# Redesigning a minibinder for a bacterial MPN domain-containing protein

The target is a bacterial MPN domain-containing protein, with this sequence: MTTRRYRLKLATWTVVREPGAPSPRTLDSPAAVAELARDFLRDHDDDKEHFWAIFLNSQNRYLLHTLVSLGTQSATLVHPREVLGPALREGAASVILVHNHPSGDPSPSREDLRLTRQLADAATLLDLRVHDHIIIGNGTGAWVSLAERGQI

The starting minibinder is: SDSLRSLLKELAKVVLLGPDESLKSLKNIKKRVKGLDNVSPETAEKFEELVDKFIEKAENGEPPTDEDLRELLKIAQ

All structures and binding outcomes below come from computation, and none has been measured.

1. What happens when the binder takes R5H, P64E and R70H together? Arg5, in helix 1, lies against the target's Leu125 and hydrogen bonds to the backbone of Thr124. Pro64, in a loop, makes a backbone hydrogen bond to the target's Arg81, and Arg70, in helix 4, grazes its Gln118. Computed binding is essentially unchanged, so the starting design remains the running best. His5 keeps Leu125 but loses the hydrogen bond, Glu64 forms a salt bridge with Arg81, and His70 finds no lasting partner. Gains and losses may be cancelling.

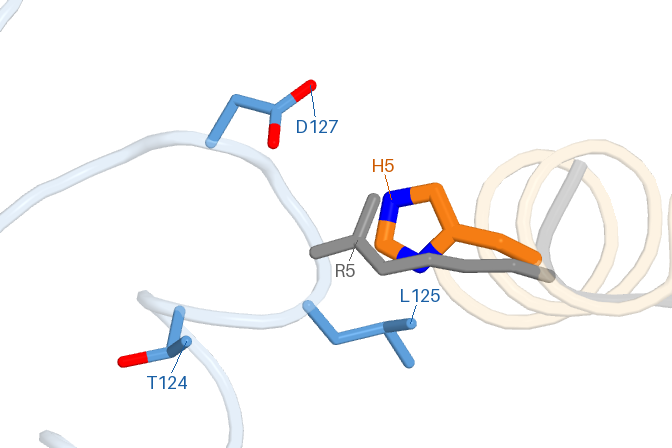
R5H near the target's Thr124, Leu125 and Asp127, with the old side chain in gray, the new one in orange and target residues in blue. Only one of the repeated predictions is pictured each time, with dashes for its possible hydrogen bonds; the text counts only contacts that most of the models share.

2. How does helix 1 respond to L8V, A12Y, K13W and L17H? On the target, Leu8 brushes Leu125, Ala12 rests on it, and Lys13 meets Leu88. The binder's Leu17 covers Gly85, Leu88 and Arg89, with a backbone hydrogen bond to the last. The variant ranks far worse and is dropped. It cannot be placed reliably on the target, so its contacts are unknown. Several new rings may crowd this face of the helix, but no single mutation can be blamed.

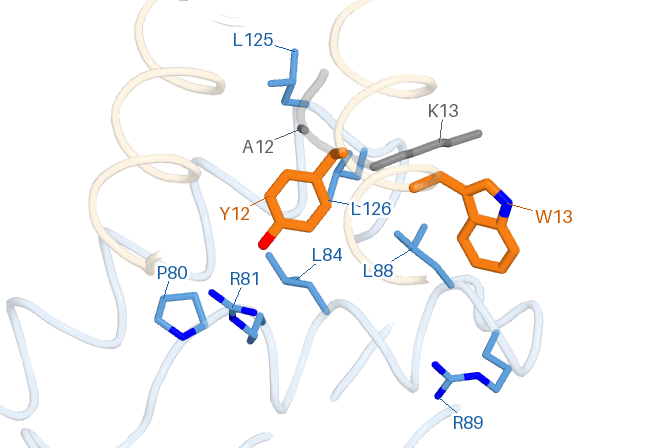
A12Y and K13W, with target residues including Leu84, Leu88, Leu125 and Leu126.

3. The binder's Ala12 touches the target's Leu125. What does A12L do on its own? Predicted affinity increases, and the variant becomes the running best. Leu12 reaches the target's Ala122 and Leu126 as well as Leu125. It probably fills hydrophobic space that alanine's methyl group leaves open, which seems to outweigh the binder's Leu17 slipping off Gly85 and its Leu73 off Leu125.

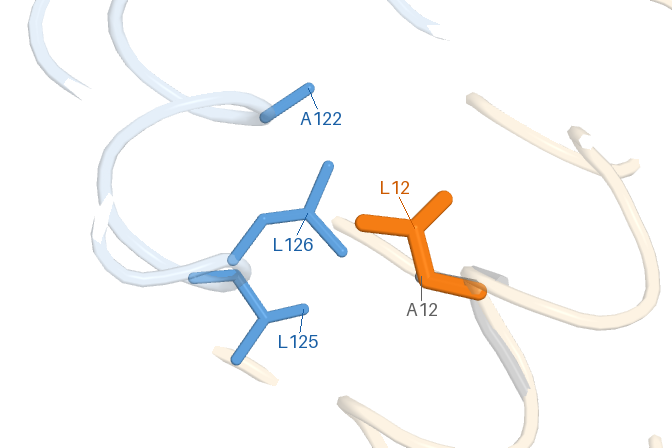
A12L beside the target's Ala122, Leu125 and Leu126.

4. What is the effect of combining K9P, L17I and L72K? The binder's Lys9 leans on the target's Leu126 and forms a salt bridge with Asp127. Its Leu17 contacts Leu88, and its Leu72, in helix 4, skims Leu125. Computed binding goes down sharply, and the running best stands. No trustworthy bound structure emerges. Proline lacks the backbone NH that a helix relies on, which makes K9P a suspect, although the other mutations could contribute.

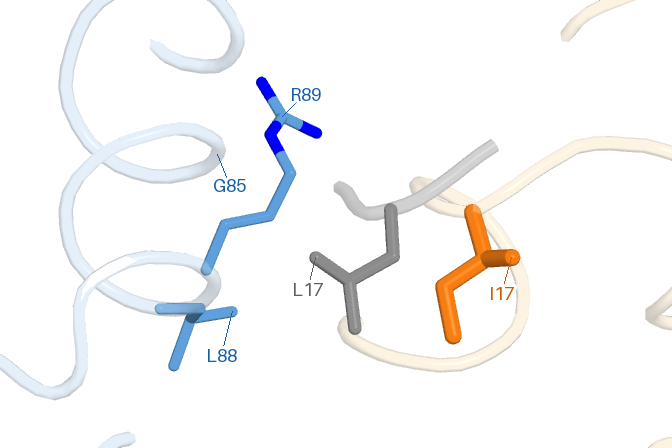
L17I, with the variant laid onto the earlier design's pose, near the target's Gly85, Leu88 and Arg89.

5. The binder's Leu12 sits among the target's Ala122, Leu125 and Leu126. How does L12S compare? It is predicted to bind more weakly, so leucine stays. Ser12 touches only Leu125, and the binder's Arg5 and Leu8 lose that residue, though Leu73 regains it. As with alanine, a small side chain appears to leave the patch underfilled, and a hydroxyl has little to offer a nonpolar surface.

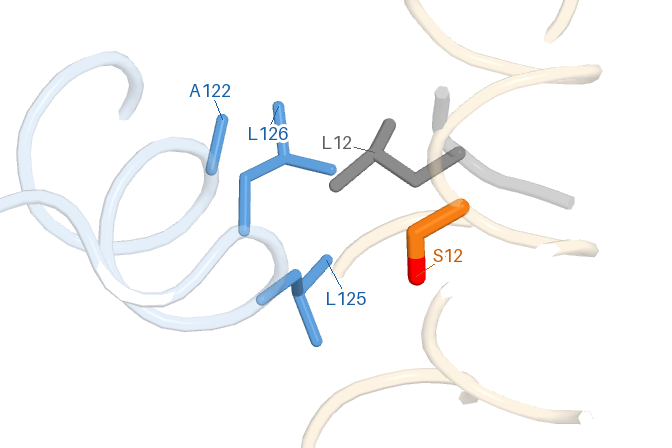
L12S with the target's Ala122, Leu125 and Leu126.

6. In binder helix 4, Asp66 lies against the target's His79 and hydrogen bonds to it. What follows from D66V? The variant ranks about level with the running best and is not kept. Val66 still touches His79, and a backbone hydrogen bond to the target's Gln118 appears. The bond to His79 therefore seems replaceable.

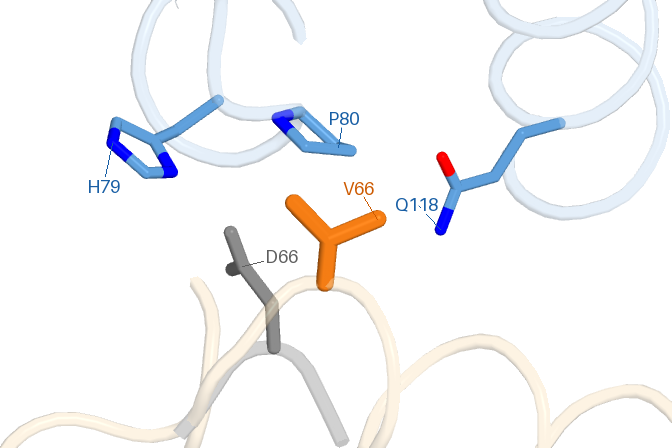
D66V near the target's His79, Pro80 and Gln118.

7. What does R5T do, given that the binder's Arg5 contacts the target's Leu125 and the backbone of Thr124? The mutation is computed to be unfavorable, and arginine is retained. Thr5 loses the hydrogen bond and only just reaches Leu125. Histidine also lost that bond but stayed against Leu125, in a combined variant that held level. Reaching the leucine may thus be what matters more, and threonine is also a poorer helix former than arginine.

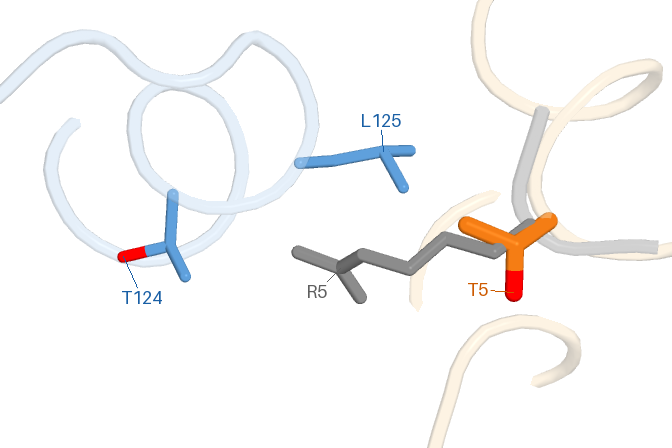
R5T beside the target's Thr124 and Leu125.

8. The binder's Pro64 hydrogen bonds through its backbone to the target's Arg81. How does P64Y fare? Predicted affinity hardly moves, and proline stays. Tyr64 makes the same backbone bond. A main-chain interaction can survive a change of side chain, which probably explains the tolerance.

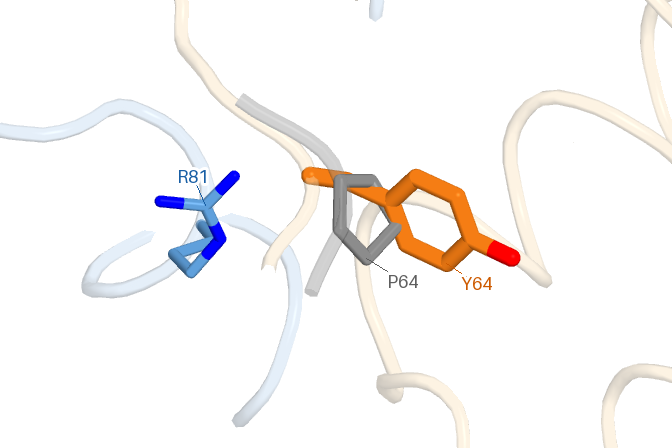
P64Y next to the target's Arg81.

9. D66E lengthens the binder's acidic side chain that bonds to the target's His79. What is the result? Computed binding stays about the same, and the running best is unchanged. Glu66 leaves His79 and makes only glancing contact with the target's Gln118. Together with D66V, this suggests that the His79 hydrogen bond contributes little.

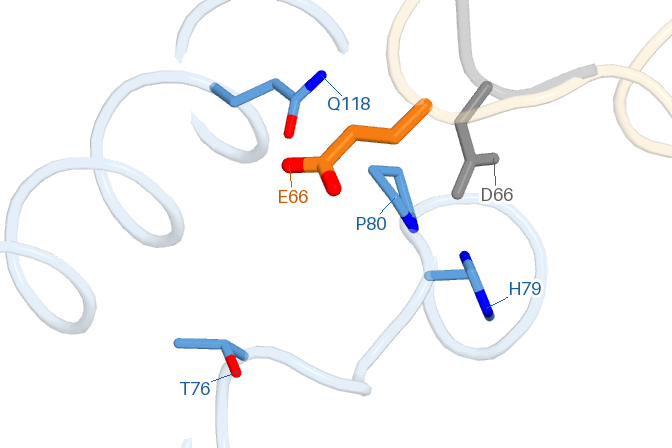
D66E among the target's Thr76, His79, Pro80 and Gln118.

10. The binder's Lys9 contacts the target's Leu126 and pairs with Asp127. What happens with K9E? Predicted affinity decreases steeply, and the mutation is discarded. Glu9 has no salt bridge and scarcely meets the target's Leu125 and Leu126. Elsewhere, the binder's Leu8 loses Leu125 and its Asp66 loses the bond to His79. A carboxylate is probably repelled by Asp127 and poorly suited to the leucines, so the cost may go well beyond the missing salt bridge.

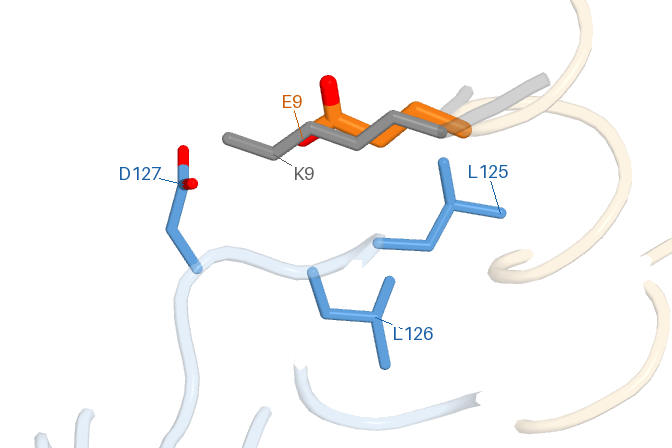
K9E facing the target's Leu125, Leu126 and Asp127.

11. In helix 1, the binder's Leu16 touches the target's Arg81, Leu84, Leu88 and Leu126. How does L16V rank? It ranks better and takes over as the running best. Val16 keeps Arg81 and Leu84, gives up Leu88 and Leu126, and gains Gly85. Valine may sit more comfortably against the target helix where glycine leaves it exposed, but the contacts alone do not explain the gain.

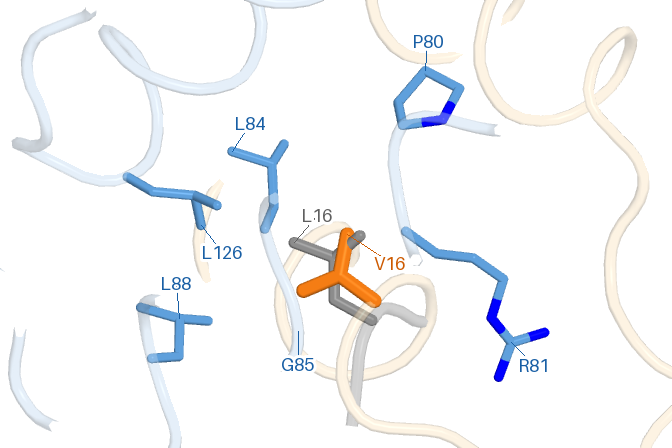
L16V with target residues including Arg81, Leu84, Gly85, Leu88 and Leu126.

12. What do K46R, D66S and R70D do together? The binder's Lys46, in helix 3, has no regular contact with the target. Its Asp66 bonds to the target's His79, and its Arg70 lightly touches Gln118. Computed binding goes up, and all three mutations enter the running best. Arg46 remains off the interface, while Ser66 makes both backbone and side-chain hydrogen bonds to Gln118, and Asp70 bonds to it too. Glutamine's amide can both donate and accept hydrogen bonds, so these short polar residues plausibly suit it, though their shares cannot be separated.

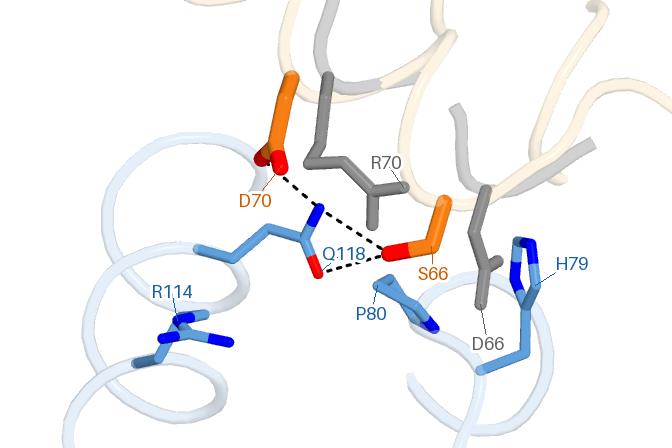
D66S and R70D near the target's His79, Pro80, Arg114 and Gln118.

13. How does the binder fare with K9I, S66M and L69Q? Lys9 now contacts the target's Leu125, Leu126 and Asp127. In helix 4, Ser66 bonds to the target's Gln118, and Leu69 rests on Pro80 and Gln118. The variant is predicted to bind much more weakly and is set aside. Ile9 holds only Leu125, and Gln69 only Pro80. Met66 spreads over His79, Pro80 and Gln118, keeping the backbone bond but losing the side-chain one. Weaker packing at positions 9 and 69 and the lost polar contacts could all play a part.

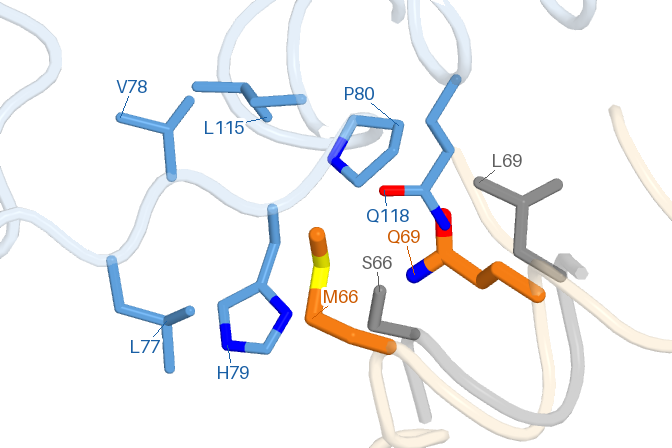
S66M and L69Q, with target residues including His79, Pro80, Leu115 and Gln118.

14. The binder's Val15, in helix 1, is just within reach of the target's Arg81. What does V15I change? The ranking is much the same, so valine stays. Ile15 is equally marginal, and the binder's Pro64 loses its backbone bond to Arg81. Position 15 probably lies too far toward the edge for an extra methyl group to matter.

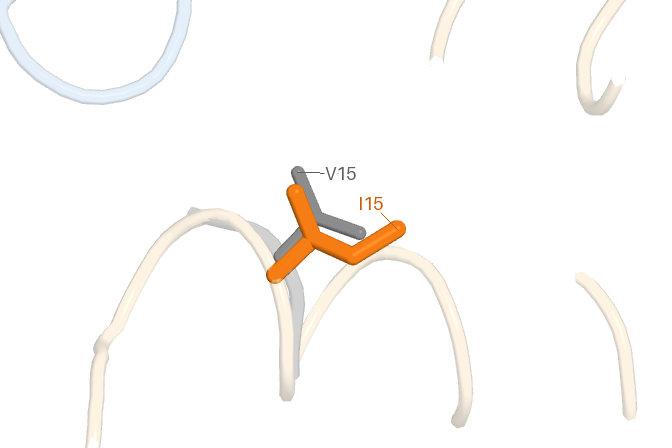
V15I, with no target residue close enough to be drawn.

15. The binder's Val16 nestles against the target's Arg81, Leu84 and Gly85. What comes of V16W? Predicted affinity is about unchanged, and valine is retained. Trp16 contacts the target's Pro80 instead, while the binder's Leu17 leaves Leu88 to take over Arg81 and Leu84. The interface seems able to rearrange around a large hydrophobic group, so small size is not a requirement here.

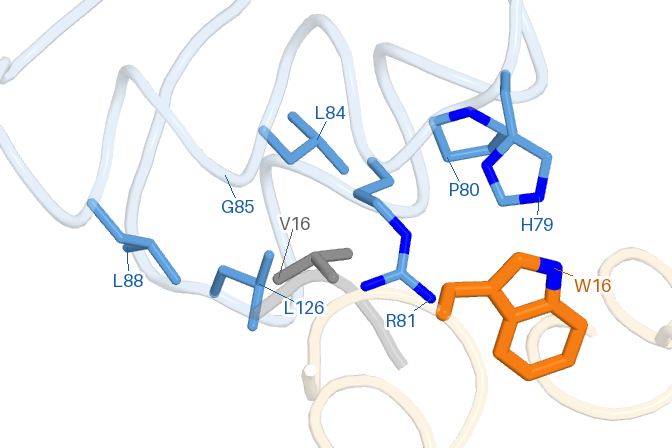
V16W with target residues including Pro80, Arg81, Leu84 and Gly85.

16. What is the combined effect of L8A, D20P, P63D and L69V? The binder's Leu8 grazes the target's Leu125, and its Leu69 lies on Pro80 and Gln118. In the binder's loops, Asp20 has no persistent partner and Pro63 brushes the target's Arg81. The set is computed to be favorable and becomes the running best. Ala8 settles against Leu125, Pro20 stays off the interface, and Asp63 forms a salt bridge with Arg81, which loses its bond to Pro64. Val69 keeps Pro80, while the binder's Asp70 now presses against Gln118. The charge pair and a closer fit of smaller side chains are both plausible causes, but neither is isolated.

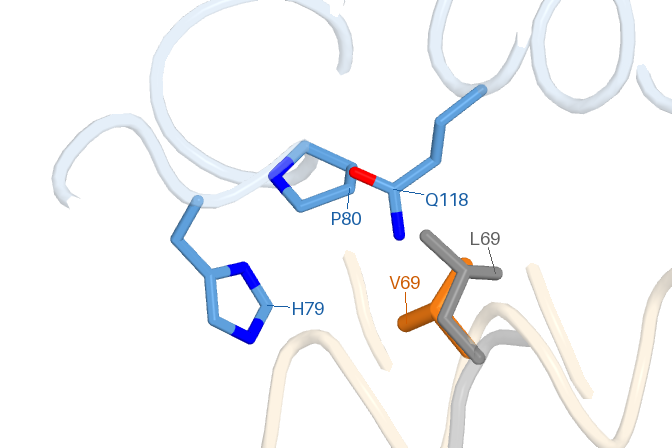
L69V near the target's His79, Pro80 and Gln118.

17. What does V16K do at the binder position that contacts the target's Arg81, Leu84 and Gly85? The variant ranks far worse, so Val16 stays. No dependable binding arrangement is found. Since leucine, valine and tryptophan are all accommodated, charge is a likelier cause than size: lysine would bring a positive group onto a largely nonpolar surface beside Arg81.

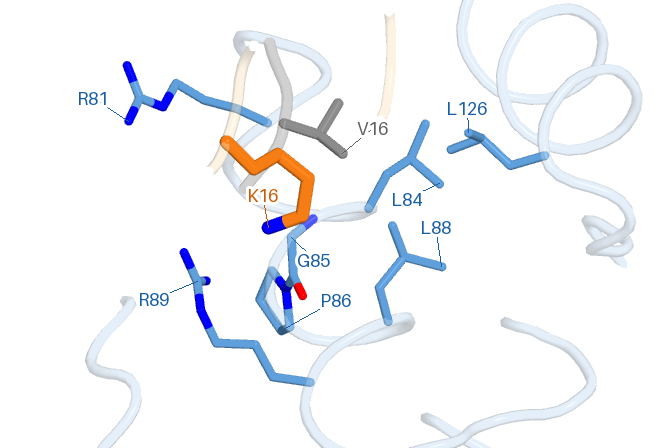
V16K, with the variant laid onto the earlier design's pose, near target residues including Arg81, Leu84, Gly85 and Arg89.

18. The binder's Lys9 lies across the target's Leu125 and Leu126 and pairs with Asp127. How does K9F compare? Computed binding holds roughly steady, and lysine is kept. Phe9 contacts Leu126 and has no salt bridge. That bridge is apparently dispensable when a ring can cover Leu126, which supports the reading that K9E suffers from its negative charge and poor packing.

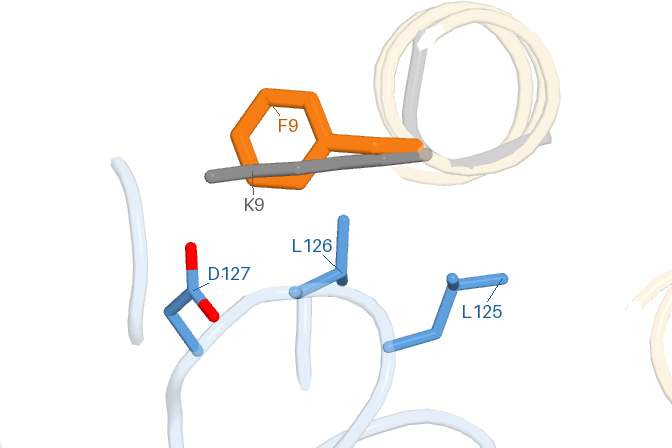
K9F beside the target's Leu125, Leu126 and Asp127.

The best design overall is variant 16, which carries L8A, A12L, L16V, D20P, K46R, P63D, D66S, L69V and R70D. It ranks far better than the start, and its interface is predicted with confidence. Its sequence is: SDSLRSLAKELLKVVVLGPPESLKSLKNIKKRVKGLDNVSPETAERFEELVDKFIEKAENGEDPTSEDVDELLKIAQ

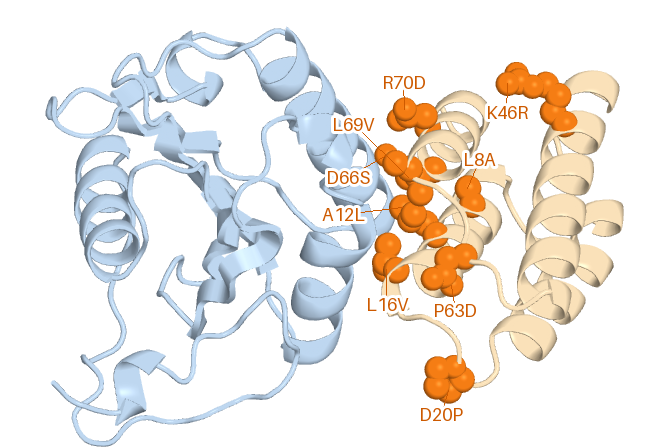
The whole final complex, with the target in pale blue, the binder in pale orange and side chains that differ from the start as orange spheres.

The predictions favor a binder whose helix 1 covers the target's exposed leucines. Position 12 does best with leucine, against Ala122, Leu125 and Leu126. Position 16 needs a nonpolar side chain, with valine lying on Arg81, Leu84 and Gly85 and tryptophan doing about as well. Position 9 takes lysine or phenylalanine against Leu126, and position 5 favors a side chain that reaches Leu125, as arginine does. The binder's Ala8 and Leu17 extend this surface over Leu125 and Leu88.

In helix 4 and the loop before it, the predictions favor short polar residues alongside hydrophobic ones. The binder's Asp63 pairs with the target's Arg81, Ser66 and Asp70 bond to Gln118, and Asp70 also forms a salt bridge with Arg114. The binder's Val69 covers Pro80, and its Leu73 covers Gln118, Asp121 and Ala122. The new residues here arrived in groups, so their individual worth is less certain, and positions 64 and 66 tolerate several side chains.

The clearest things to avoid, by these predictions, are a negative charge at binder position 9, a positive charge at 16, a small residue at 12 and threonine at 5. Proline within helix 1 and several bulky rings added to its binding face are also suspect, though they were tested only alongside other mutations.